The target was probable prefoldin subunit 1 from Dictyostelium discoideum. Its binding site spanned helices, loops and strands, mixing hydrophobic side chains with several lysines.

Target sequence: MEILDKQAFFETREKLYTLSRSLNIIKQRIQIAENDRKKCLITINELESLSSETKTYKAVGKMFVISPMTSLKTELKQQVQKDEEDVKGLINQSKYIDAQITDTERSLNELVRKK

The starting design, a four-helix minibinder of 69 residues: MTREEARERFLREPRENGTLDDLRAAILMALLAQGNEEEVRQALRPMRGMSKEELQAELRRVAEAMFRQ

Here is the predicted structure of the unmutated complex.
Amino acid sequence: MEILDKQAFFETREKLYTLSRSLNIIKQRIQIAENDRKKCLITINELESLSSETKTYKAVGKMFVISPMTSLKTELKQQVQKDEEDVKGLINQSKYIDAQITDTERSLNELVRKK
Amino acid sequence: MTREEARERFLREPRENGTLDDLRAAILMALLAQGNEEEVRQALRPMRGMSKEELQAELRRVAEAMFRQ
Repeated sequence: MEILDKQAFFETREKLYTLSRSLNIIKQRIQIAENDRKKCLITINELESLSSETKTYKAVGKMFVISPMTSLKTELKQQVQKDEEDVKGLINQSKYIDAQITDTERSLNELVRKK
Repeated sequence: MTREEARERFLREPRENGTLDDLRAAILMALLAQGNEEEVRQALRPMRGMSKEELQAELRRVAEAMFRQ
């Protein structure tokens, strides 16, 4: 394998490394949002099983404040919706970065002589 | 309100004046505030079979972990 233009090869390789790091960060953010969504869904399900008279609390900074169960369910459902929207946006970003990686890999291949 | 006062109120009210469901709710809210999805699943699975005393101990454990952060 021969490198036909060493400066161009170096620059293209550095672009590929940058794109790969960006893709990994996006995948990590997707996983975080999915885990939060699942946690919220589990919590909603458990709240549904409690009596309507149950006293519920919400964490506010370092304190717990009493908050109506219906309000907590609403907030959790809104968070689930936000997490779903975040995941969709992040997946779209990952597809864009994947396309750039593919193009960059093609450019890198053109800078070397196959044998 | 101080961290210790918040912890005491959070622990005391369900323990002294709460039903089993109040204790389960307190544990659930503490886990939501700090736990990851797997920690929540692991804690919730046995909670339905716990006695009041066991739930009080679990609440104390989870609250102490939260307030150390």

At the outset, binder helix 1 lay against target strand residues Y57, M63 and F64. Helix 2 crossed target T43, E46 and L47 and reached the loop from L50 to K55, while helix 3 met target K38, K39 and I42. All structures here were computed, and all binding outcomes were predicted from them rather than measured. Each mutant was made by editing the parent, the best binder up to that point.

## Mutant 1: E37L

Predicted engagement of the target by the E37L mutant was essentially unchanged. In binder helix 3, glutamate had rested against target K38, and leucine also reached K39 and I42. The wider contact brought no clear advantage, and the parent was kept.

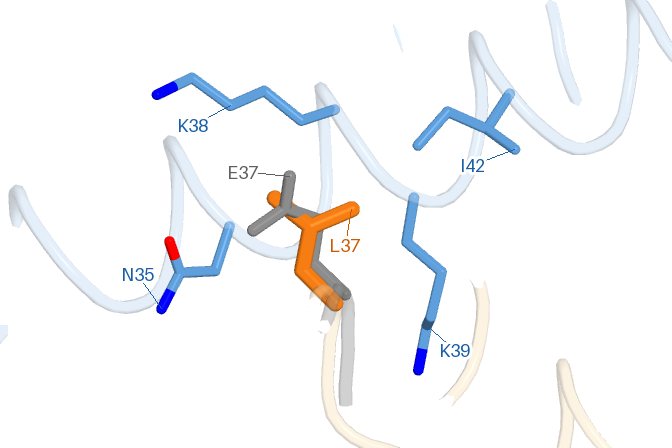
E37L beside target N35, K38, K39 and I42, with the old side chain gray, the new one orange and target residues blue. Dashes in these pictures mark polar contacts in a single prediction; the text follows the consensus of the predictions, so the two can differ.

## Mutant 2: V40E

Relative to the parent, V40E weakened the predicted association. This helix 3 valine had leaned on target K39, whereas the mutant could not be placed reliably. The position may need nonpolar contact with the lysine's hydrocarbon stem more than an opposite charge.

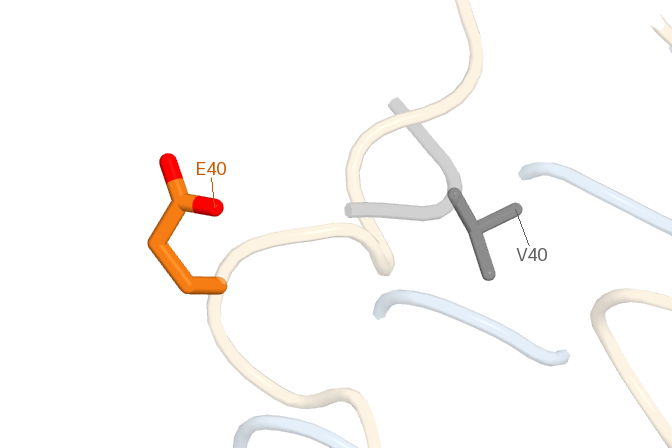
V40E, with the old binder laid onto the new pose and no target residue near enough to draw.

## Mutant 3: D22Y/G35W

D22Y/G35W seemed to hurt modelled binding severely. Binder D22, in helix 2, had hydrogen-bonded to the backbone of target K55, and the backbone of binder loop residue G35 to target K39. Bulky rings could have disrupted either bond, but the mutant's pose was uncertain and neither edit was tested alone.

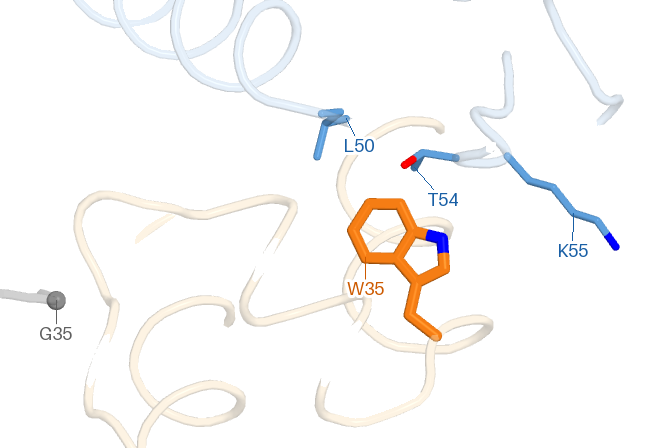
G35W with target L50, T54 and K55, the old binder laid onto the new pose.

## Mutant 4: R48K/F67E

Computed engagement by R48K/F67E stayed about the same. Binder position 48, in helix 3, only grazed target E46 with either side chain, and position 67, in helix 4, lost faint contacts with target K62 and F64. Both appeared peripheral, and neither edit was retained.

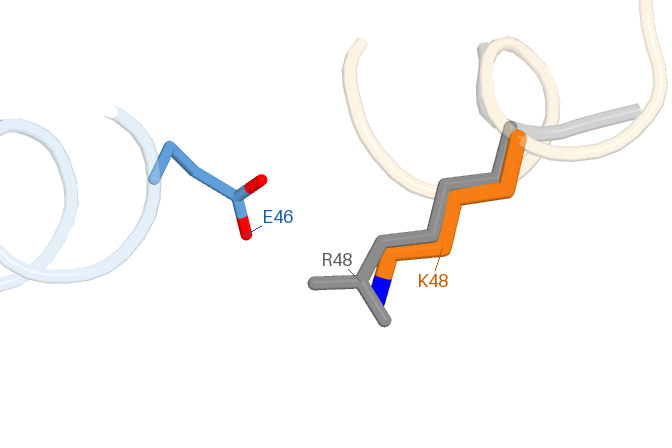
R48K beside target E46.

## Mutant 5: L28I

Compared with the parent, L28I left the predicted association much as it was, and was set aside. The helix 2 leucine had touched target T43, E46 and L47, while isoleucine kept only E46. New contacts elsewhere, including binder M29 with target K58, may have compensated.

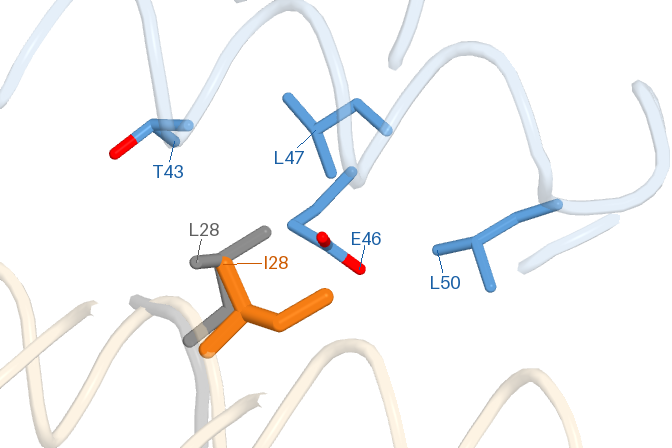
L28I among target T43, E46, L47 and L50.

## Mutant 6: F10I/A30M

F10I/A30M appeared to impair predicted binding. Binder F10, in helix 1, had nestled against target Y57 and F64, and A30, in helix 2, had skimmed F64. No dependable pose emerged, so lost aromatic packing was only a plausible cause.

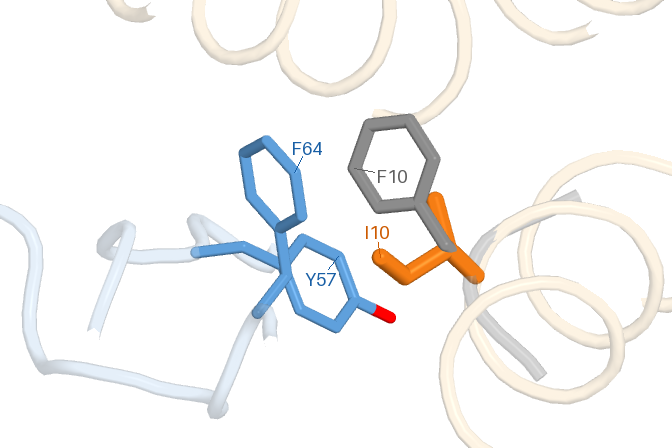
F10I beside target Y57 and F64.

## Mutant 7: F10V/G35Q/E37K

Modelled engagement by F10V/G35Q/E37K waned. The replaced residues had contacted target Y57 and F64, K39, and K38, respectively, and the mutant had no trustworthy placement. Removing the binder's F10 ring again accompanied a loss, although either companion edit could have contributed.

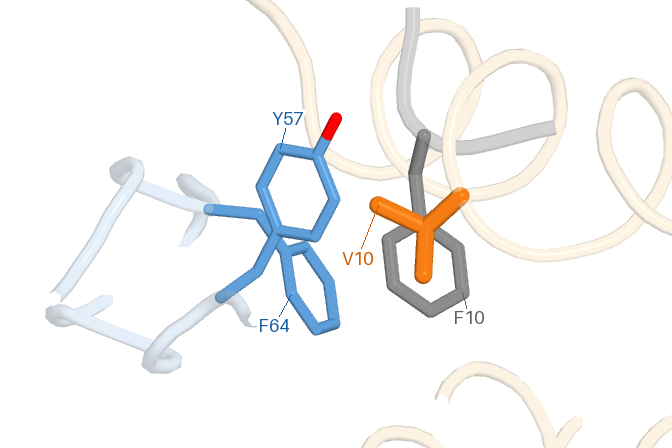
F10V beside target Y57 and F64.

## Mutant 8: R7M/L32N

Relative to the parent, R7M/L32N slightly strengthened the predicted association, and both edits were carried forward. Binder position 7, in helix 1, had no stable contact before or after. In helix 2, N32 gave up leucine's packing against target K39 and L76, kept the backbone hydrogen bond to K39, and gained packing and a hydrogen bond with T43. Pairing an amide with threonine's hydroxyl might have helped, though the edits were not separated.

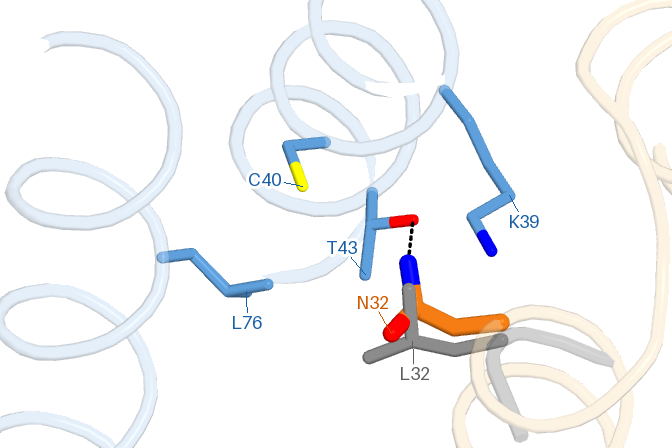
L32N among target K39, C40, T43 and L76.

## Mutant 9: M1P/E13Y/E37I

M1P/E13Y/E37I seemed not to matter for computed binding and was dropped. The binder's first residue still met target M63, Y13 in helix 1 replaced a salt bridge to target K55 with packing, and I37 added target N35 to its neighbours. Gains and losses may have cancelled.

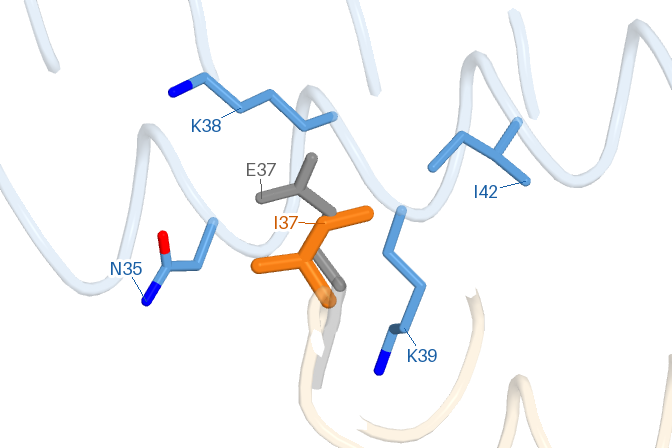
E37I beside target N35, K38, K39 and I42.

## Mutant 10: E37R

Predicted engagement by E37R held roughly level, so the parent remained. Arginine lay against target K38, K39 and I42, as glutamate did in this parent. Tolerance of a charge reversal beside two lysines suggested that glutamate's charge contributed little.

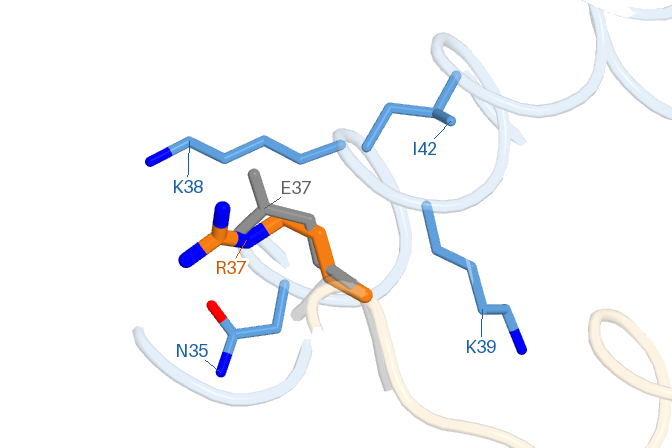
E37R beside target N35, K38, K39 and I42.

## Mutant 11: A30W

Against the parent, A30W did not appreciably alter the modelled association and was not kept. Alanine had made no lasting contact, whereas tryptophan reached target F64. There was apparently room for a large ring, but little reward for it.

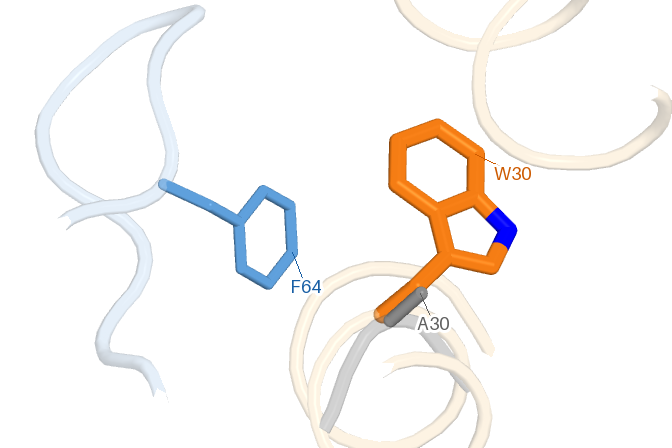
A30W beside target F64.

## Mutant 12: L28Y/A30F

L28Y/A30F looked harmful to predicted binding. Binder Y28 hydrogen-bonded to target E46 and touched L50, but lost leucine's contacts with T43 and L47. Binder F30 met target F64, while F10 lost its hold on that ring. Since position 30 had tolerated tryptophan, an ill-fitting tyrosine was the likelier cause, though it was not isolated.

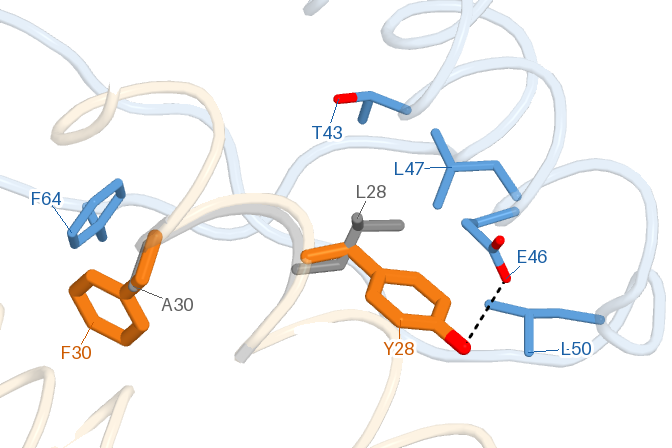
L28Y/A30F with target T43, E46, L47, L50 and F64.

## Mutant 13: E37L

Computed engagement by E37L intensified slightly on this parent, and the edit was adopted. Glutamate had touched target K38, K39 and I42; leucine lay against N35, K38 and K39, where a nonpolar side chain may suit the lysine stems. The contacts did not explain why the same edit had been neutral before R7M/L32N.

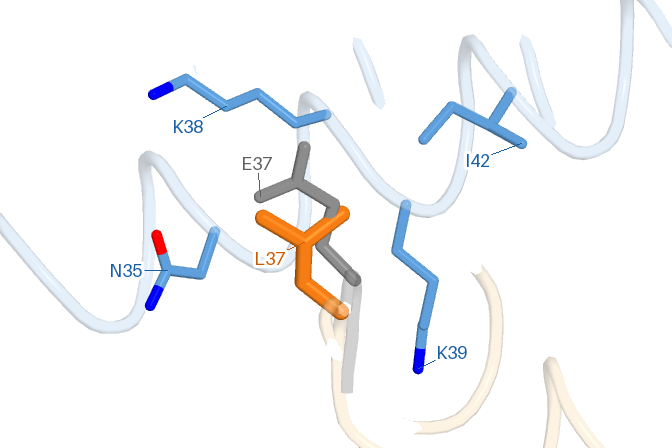
E37L beside target N35, K38, K39 and I42.

## Mutant 14: N32L/L44A/F67L

Relative to the parent, N32L/L44A/F67L weakened the predicted association. Restoring leucine at binder position 32 removed the hydrogen bonds to target K39 and T43, leaving only glancing contacts. Binder A44, in helix 3, still met target E46, while position 67 lost target K62. The result was consistent with a useful role for N32, without proving it.

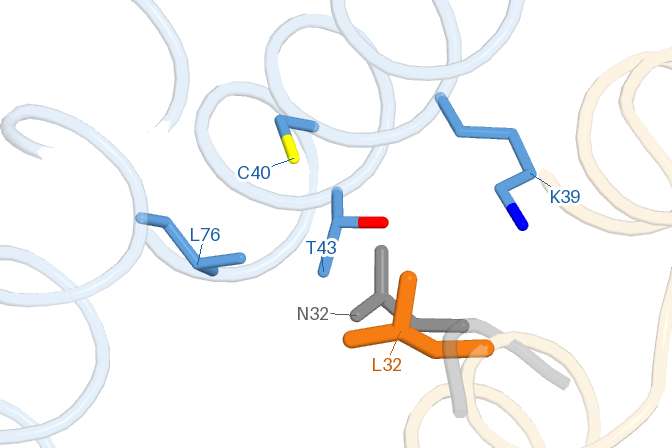
N32L among target K39, C40, T43 and L76.

## Mutant 15: L37K

L37K seemed to hurt modelled binding. Lysine kept leucine's contacts with target N35, K38 and K39, but nearby binder G35 lost its backbone hydrogen bond to K39. Because arginine had matched glutamate here, a modest preference for nonpolar leucine fitted the series better than charge repulsion alone.

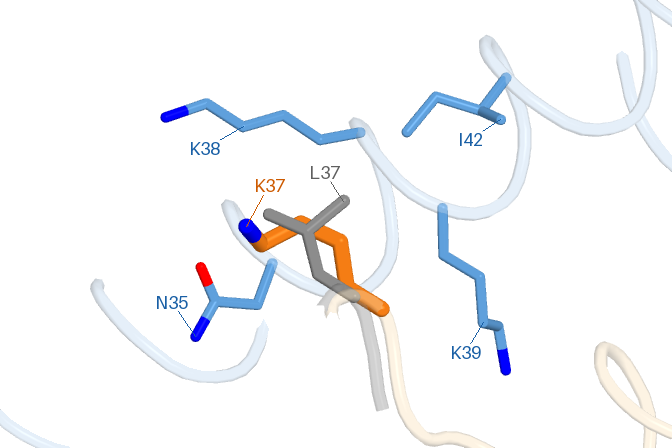
L37K beside target N35, K38, K39 and I42.

## Mutant 16: R3D

Predicted engagement by R3D persisted almost unchanged, and the parent stood. In binder helix 1, arginine had lacked a steady partner, whereas aspartate formed a salt bridge with target K62. Such a pair may barely repay the cost of shedding water.

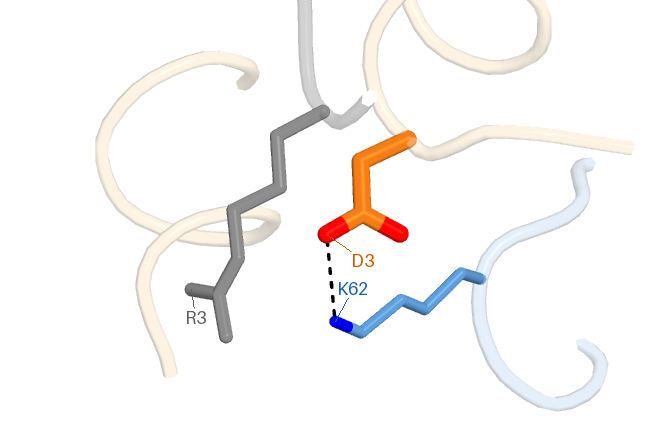
R3D beside target K62.

## Mutant 17: R3P/N36G/F67L

Compared with the parent, R3P/N36G/F67L slightly strengthened the computed association, and all three edits were kept. Binder P3 gained contact with target K62 as position 67 lost it, and loop position 36 still only brushed target K39. Elsewhere, binder A6 met target M63, and binder R48 formed a salt bridge with target E46. Proline and glycine may have adjusted the backbone, but no single edit could be credited.

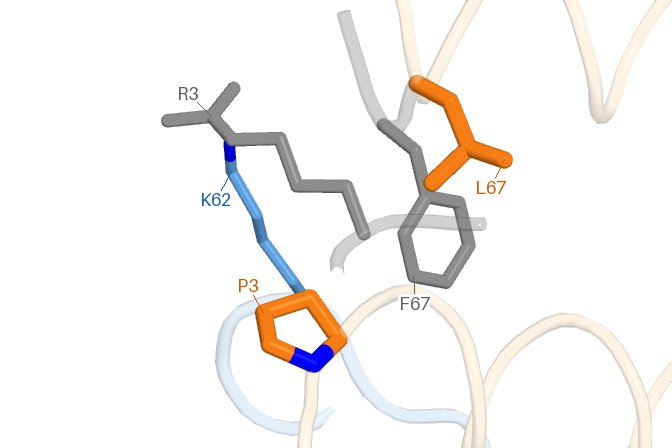
F67L and R3P beside target K62.

## Mutant 18: P14Y/A25L/M66Q

P14Y/A25L/M66Q appeared to make little difference to predicted binding and was discarded. Two marginal positions gained contacts: Y14, in helix 1, with target K55 and Y57, and L25, in helix 2, with target L47, L50, T54 and T56. In helix 4, Q66 kept target F64, added A59 and hydrogen-bonded to the G61 backbone. However, binder D21 lost target S51 and T54, and binder L28 lost L47, perhaps offsetting the gains.

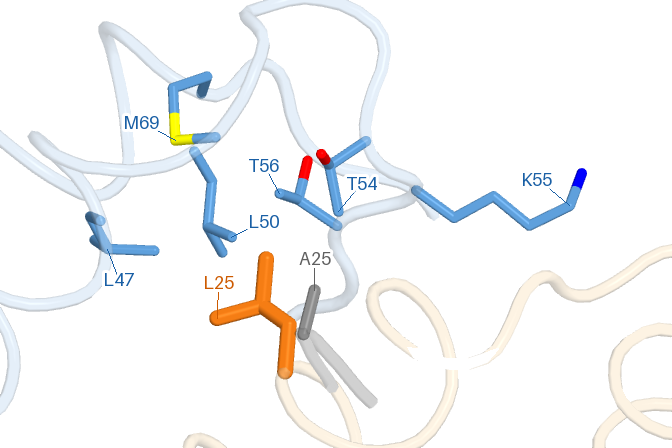
A25L among target L47, L50, T54, K55, T56 and M69.

## Mutant 19: P14M

Predicted engagement by P14M intensified greatly, and the edit was adopted. Methionine, like proline, only grazed target Y57, so direct contact did not explain the gain. Elsewhere, binder D22, L59 and M66 gained packing against target K55, F64 and A59, respectively. Removing proline may have let helix 1 and its neighbours settle differently. Tyrosine had brought no such gain, however, so either the side chain mattered or tyrosine's companion edits had masked the benefit.

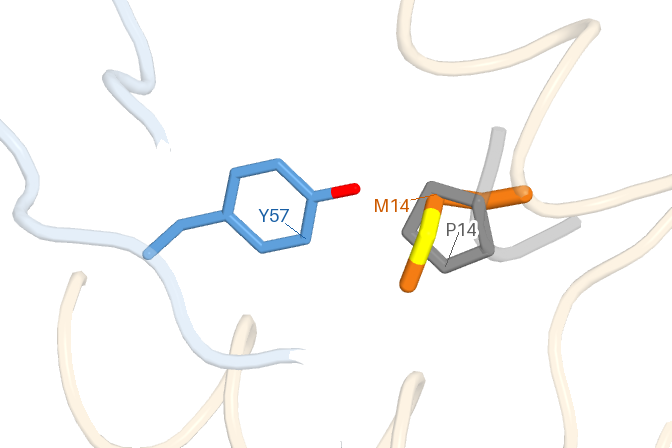
P14M beside target Y57.

## The resulting interface

Mutant 19 was the best design overall, with predicted binding far better than at the start. It carried R3P/R7M/P14M/L32N/N36G/E37L/F67L.

Final sequence: MTPEEAMERFLREMRENGTLDDLRAAILMALNAQGGLEEVRQALRPMRGMSKEELQAELRRVAEAMLRQ

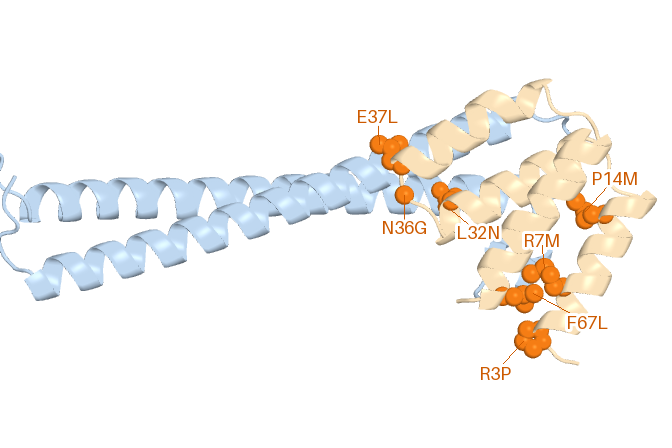
The final complex, with the target pale blue, the binder pale orange and side chains that differ from the start as orange spheres.

The predictions favored a binder that covered the target's strands with hydrophobic side chains: aromatic F10 against target Y57 and F64, joined on F64 by binder M7, A30, L59 and M66. Along the target's helices, they favored an aliphatic residue at binder position 28, a hydrogen-bonding asparagine at 32 facing target T43, and nonpolar L37 and V40 against the lysine stems. Binder D21 and D22 held the target's loop at S51 and K55, and the G35 backbone held target K39. Methionine in place of proline at binder position 14 gave the largest predicted gain, apparently indirectly.

The predictions disfavored glutamate at binder position 40 and lysine at 37. Less certainly, because the edits came in combinations, they also disfavored shrinking F10, enlarging G35, restoring leucine at 32, or placing tyrosine at 22 or 28. An added ring contact or salt bridge at the edge of the site did not by itself improve predicted binding.